# Reshaping a minibinder against UPF0102 protein CZ674_05215

The target is UPF0102 protein CZ674_05215 from Actinomycetota, or possibly one domain of it: MKDRAQTGRIGEDLAAEHLERQGYQIIDRNWRCSLGELDIVAFAGGLTVAVEVKTRRSARFGPPLEAITEEKLARLRLLAVEWMRAHDRRGRIRLDAIGIELKPEGRARIQHVEAMS

The starting binder has 78 residues: SEKLEKKIAEFIKFAKRALKSPDLSGFSKAEIKEAALREYKILMYKLQNGEDDDDDDDDLANAEISEEEEEAFLKALQ

The site centers on the target's helical stretch from E70 to R85, where nonpolar A74, L78 and V81 lie among charged residues. It is flanked by L35 and by a loop and strand running from R89 to L95. The binder meets it with two helices and the loop between them.

All structures and changes in binding here are computed predictions, not measurements. Each mutant is compared with the parent, the best design so far.

## 1. E10D

What happens if an acid in binder helix 1 is shortened? With E10D, predicted affinity is about the same. E10 only grazes target S34 and D10 has no steady partner, so little seems at stake. The parent stays.

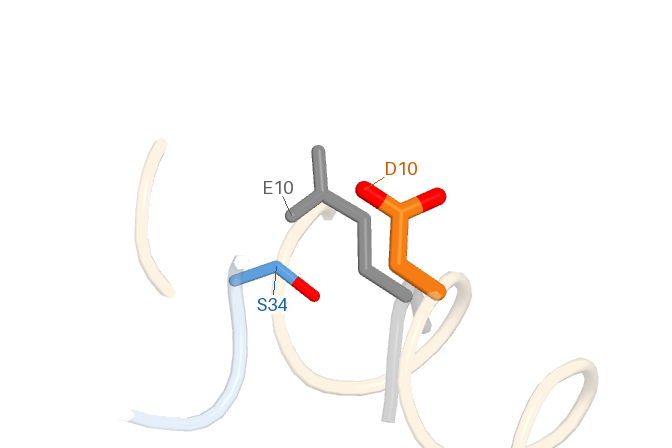
E10D beside target S34, with the old side chain gray, the new one orange and target residues blue. The close-ups each come from a single predicted structure, whose polar contacts are dashed; the text goes by what most predictions agree on, which may be fewer bonds.

## 2. F14I

Can isoleucine stand in for a ring in helix 1? F14I is predicted to bind better and becomes the parent. F14 rests against target L35, L78 and E82, while I14 keeps only E82. Binder F11 also loses its packing with L35, and binder I32 with V81. These losses do not explain the gain, though the smaller side chain may fit more easily.

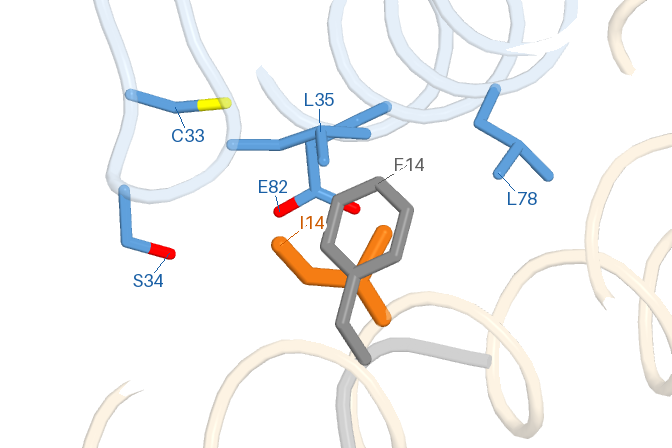
F14I with target L35, L78 and E82.

## 3. F27Y

What does an added hydroxyl do in the connecting loop? Predicted affinity is lower for F27Y, so the parent stays. F27 nestles among target R77, V81, I93 and L95. Tyrosine loses I93 and L95, and binder D57 loses its salt bridge to R75. In this version of the loop, the hydroxyl may sit poorly among nonpolar neighbors.

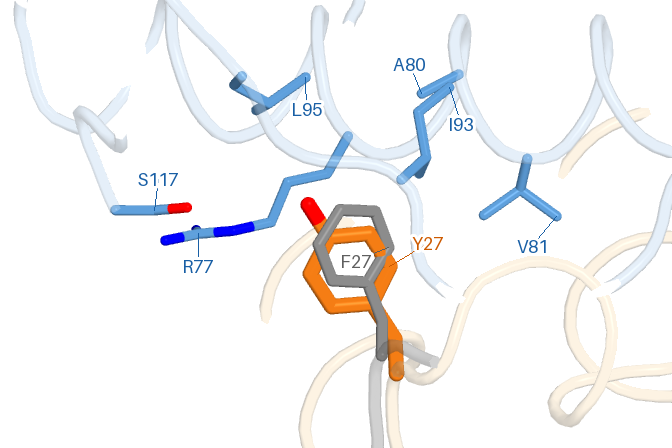
F27Y with target R77, V81, I93 and L95.

## 4. A35I/L60F

Is there room for larger side chains in helix 2 and the following loop? The calculation strongly disfavors A35I/L60F, which is dropped. In the parent, A35 lies against target A74 and L78, and L60 brushes E71. The mutant cannot be placed reliably. Crowding at 35 is plausible, but neither replacement is tested alone.

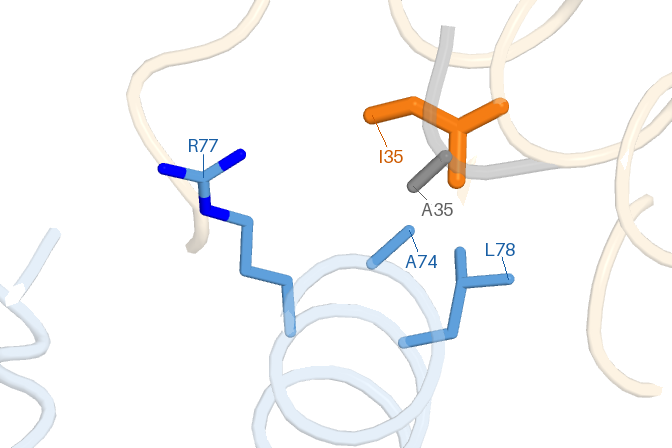
A35I with target A74, R77 and L78.

## 5. F27L/A35E

What about leucine in the connecting loop and an acid in helix 2? F27L/A35E is predicted to bind far worse and is discarded. No dependable arrangement emerges. Leucine may cover target V81, I93 and L95 less well than the ring, and glutamate brings charge toward nonpolar A74 and L78. Either could be responsible.

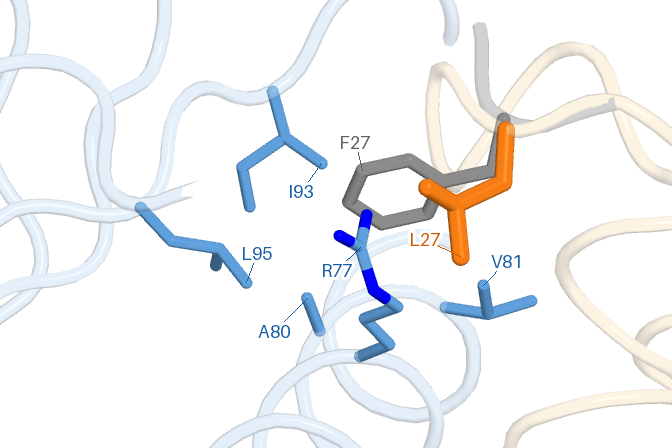
F27L, with the mutant laid onto the parent's pose, near target R77, V81, I93 and L95.

## 6. D58E

Does length matter in the acidic loop after helix 2? D58E leaves predicted affinity essentially unchanged, and the parent stays. D58 skims target T69, and E58 also reaches K54, just as lightly. Such glancing contacts appear to add little.

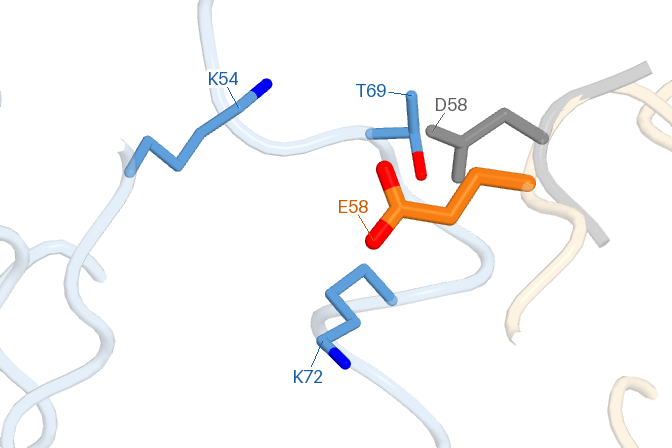
D58E with target K54, T69 and K72.

## 7. A61W

How does a large ring fare in that same loop? A61W is predicted to bind much worse and is set aside. A61 hardly meets target E71, whereas W61 forms a backbone hydrogen bond to it. Binder E39 gains packing against R75, but binder R38 loses its salt bridge to E71. That exchange may account for part of the drop.

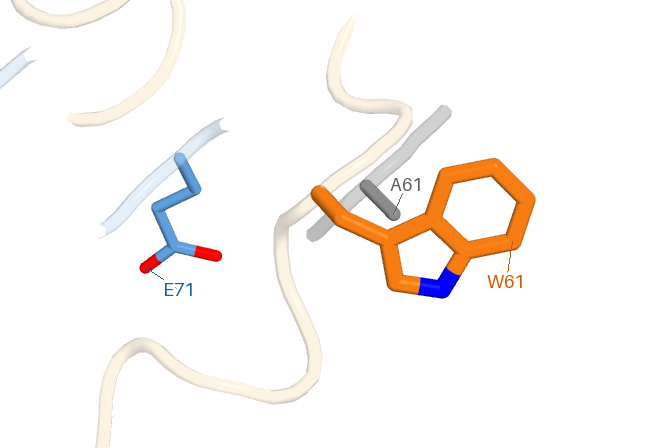
A61W beside target E71.

## 8. E39P

Can helix 2 take a proline? Predicted affinity is far lower with E39P, so the parent stays. E39 lies against target L35 and forms a salt bridge with R75, while the mutant's position is uncertain. Proline removes the charge and tends to disrupt helices, and both effects could contribute.

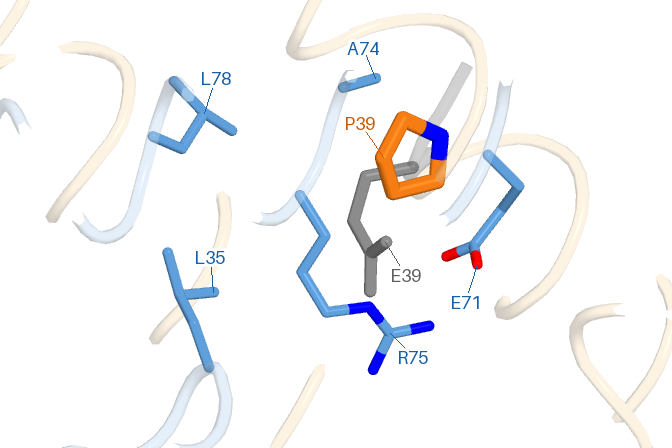
E39P with target L35, R75 and L78.

## 9. I32A/A61V

What if a side chain shrinks in helix 2 while another grows in the following loop? I32A/A61V is heavily disfavored by the calculation and is not kept. Binder I32 only brushes target L78 and V81, as A61 does E71. The mutant has no trustworthy placement, and such faint contacts explain neither the drop nor which replacement causes it.

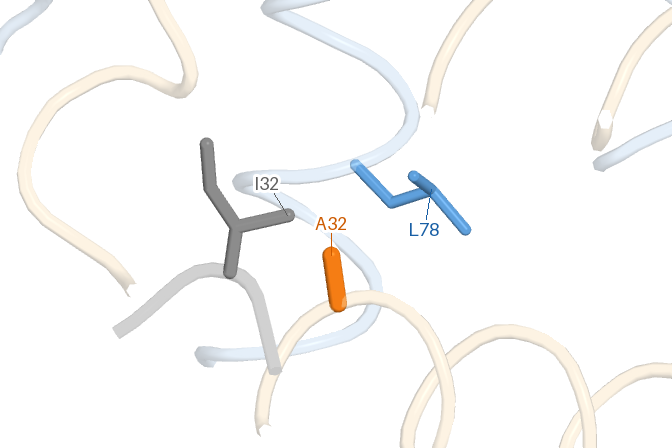
I32A beside target L78.

## 10. I14R

Would a positive charge suit helix 1? I14R is predicted to bind far worse, so isoleucine stays. I14 rests on target E82, which arginine could in principle pair with, but no reliable complex results. A long, charged side chain may be ill suited to a spot so near target L35.

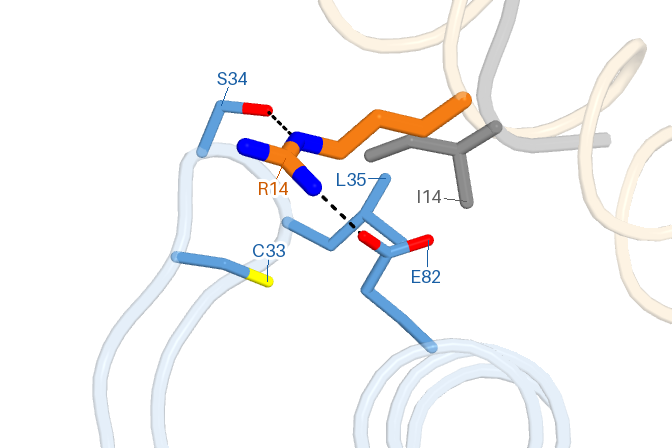
I14R with target S34, L35 and E82.

## 11. R38F/E39K

What follows from changing two neighboring charges in helix 2? Predicted affinity is much lower for R38F/E39K, which is dropped. In the parent, binder R38 pairs with target E71 and lies along E70 and A74, while binder E39 pairs with R75. The mutant's placement is unresolved. Phenylalanine cannot form a salt bridge and lysine should repel R75, but their effects cannot be separated.

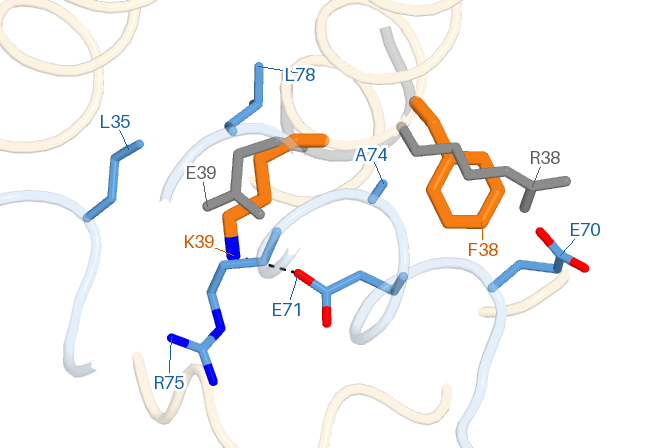
R38F/E39K with target E70, E71, A74 and R75.

## 12. S25L

How does leucine compare with serine in the connecting loop? The calculation strongly disfavors S25L, and the parent stays. S25 touches target V81, and its backbone hydrogen-bonds to those of G91 and I93. Leucine adds packing with M84 and I93 but gives up those bonds. Binder L24 also loses its backbone bond to G91 and its contact with R85. The new packing may be too little to offset the loosened loop.

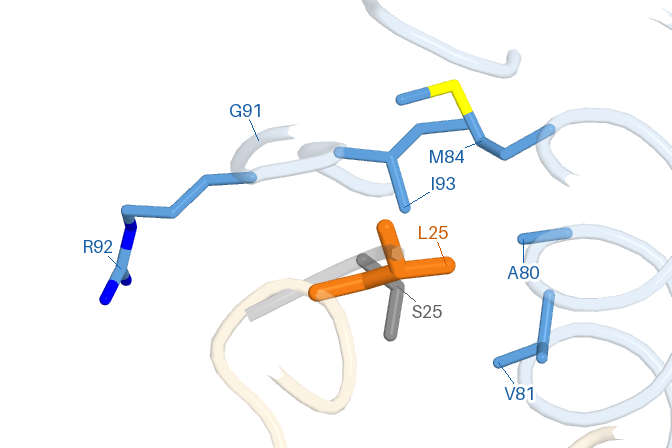
S25L with target V81, M84, G91 and I93.

## 13. R17Y

Can tyrosine take over from arginine in helix 1? R17Y is predicted to bind worse and is not kept. R17 forms a salt bridge with target E82 while lying against the like-charged R85. Tyrosine keeps the R85 packing without the repulsion, but loses the bridge. The backbone bond to target G91 also passes from binder L24 to D23. The salt bridge seems worth more than the relief.

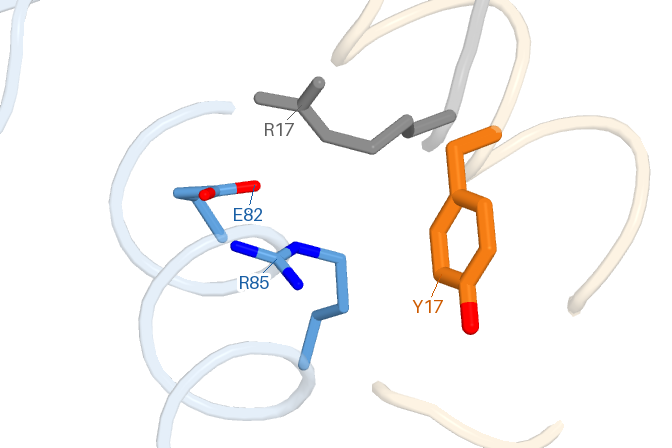
R17Y with target E82 and R85.

## 14. I32F

What does a ring do at position 32 in helix 2? With I32F, predicted affinity hardly moves, so the parent stays. F32 turns light contact with target L78 and V81 into firm packing. However, binder I14, A18 and L24 lose their packing with E82, V81 and R85, respectively. Gains and losses may cancel.

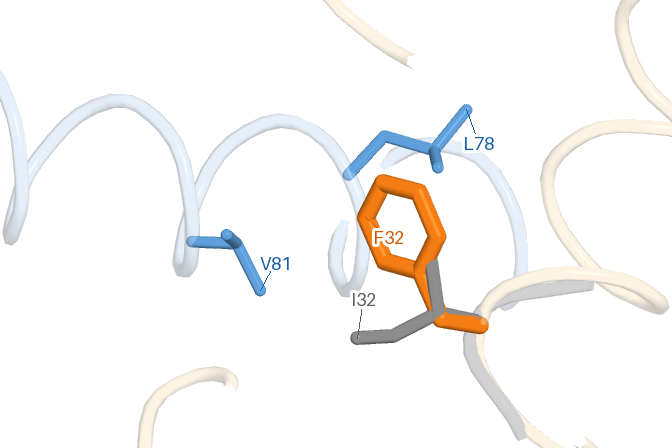
I32F with target L78 and V81.

## 15. A36S

Does a small polar replacement matter in helix 2? A36S is favored by the calculation and becomes the parent, carrying I14 along. Alanine and serine both just graze target L78, so the contacts leave this gain unexplained.

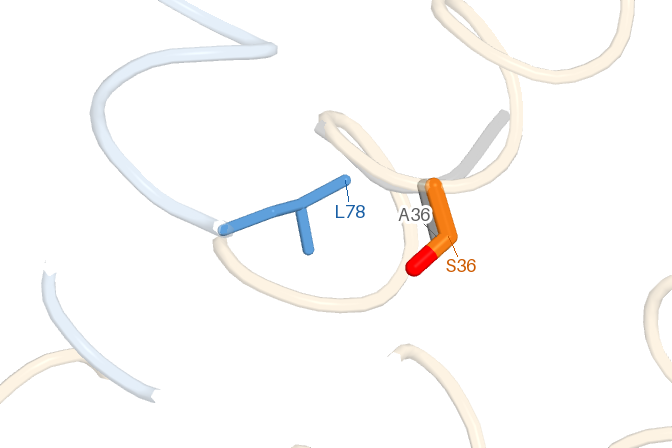
A36S beside target L78.

## 16. S25F/F27Y

What happens when two positions in the connecting loop change together? Predicted affinity is higher for S25F/F27Y, the new parent. F25 gives up serine's backbone bonds but spreads across target V81, M84, R85, R90 and I93. Y27 keeps R77, V81 and I93 while losing L95. Binder R17 trades its close approach to the charge of R85 for a backbone hydrogen bond.

Since F27Y alone was disfavored in an earlier parent, F25 may drive the gain. Unlike leucine, it reaches R85 and R90 and leaves binder L24 bonded to G91. Still, S25F is never tested alone, and the rings may cooperate.

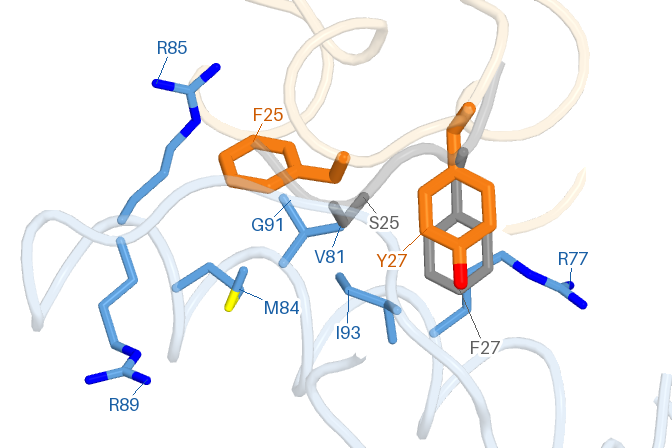
S25F/F27Y with target R77, V81, M84, R85 and I93.

## 17. E39Y

Can a ring replace the glutamate at 39 in helix 2? E39Y is predicted to bind worse, so the parent stays. Tyrosine keeps contact with target L35 and lies against R75, but cannot form the salt bridge. Every mutant lacking E39 is disfavored, which suggests that its charge matters.

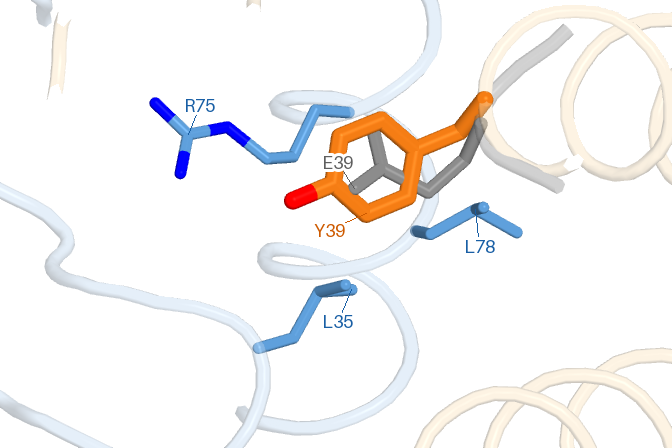
E39Y with target L35, R75 and L78.

## What this target wants

The best design carries F14I/S25F/F27Y/A36S and is predicted to bind far better than the start, with a confidently modelled interface: SEKLEKKIAEFIKIAKRALKSPDLFGYSKAEIKEASLREYKILMYKLQNGEDDDDDDDDLANAEISEEEEEAFLKALQ

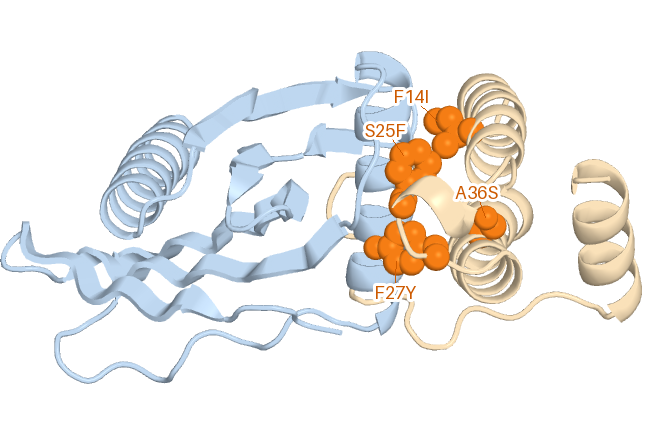
The final complex, with the target pale blue, the binder pale orange and side chains that differ from the start as orange spheres.

The predictions favor a nonpolar center bordered by matched charges. Binder F11 and I14 cover target L35, with F11 also reaching L78, and isoleucine is preferred to phenylalanine or arginine at 14. In the loop, F25 and Y27 together cover target V81 and I93, while L24 holds a backbone bond to G91. Small A35 fits against target A74 and L78, although larger residues are tried there only alongside other replacements. Serine is favored at 36 for unclear reasons.

Around that center, the modelled salt bridges join binder R17 to target E82, binder R38 to target E71, and binder E39 and D57 to target R75. The calculation argues against disrupting these pairs, and against leucine at 25, tyrosine at 27 without F25, proline at 39 and tryptophan at 61. It is largely indifferent to acid length at 10 and 58, and to a ring at 32.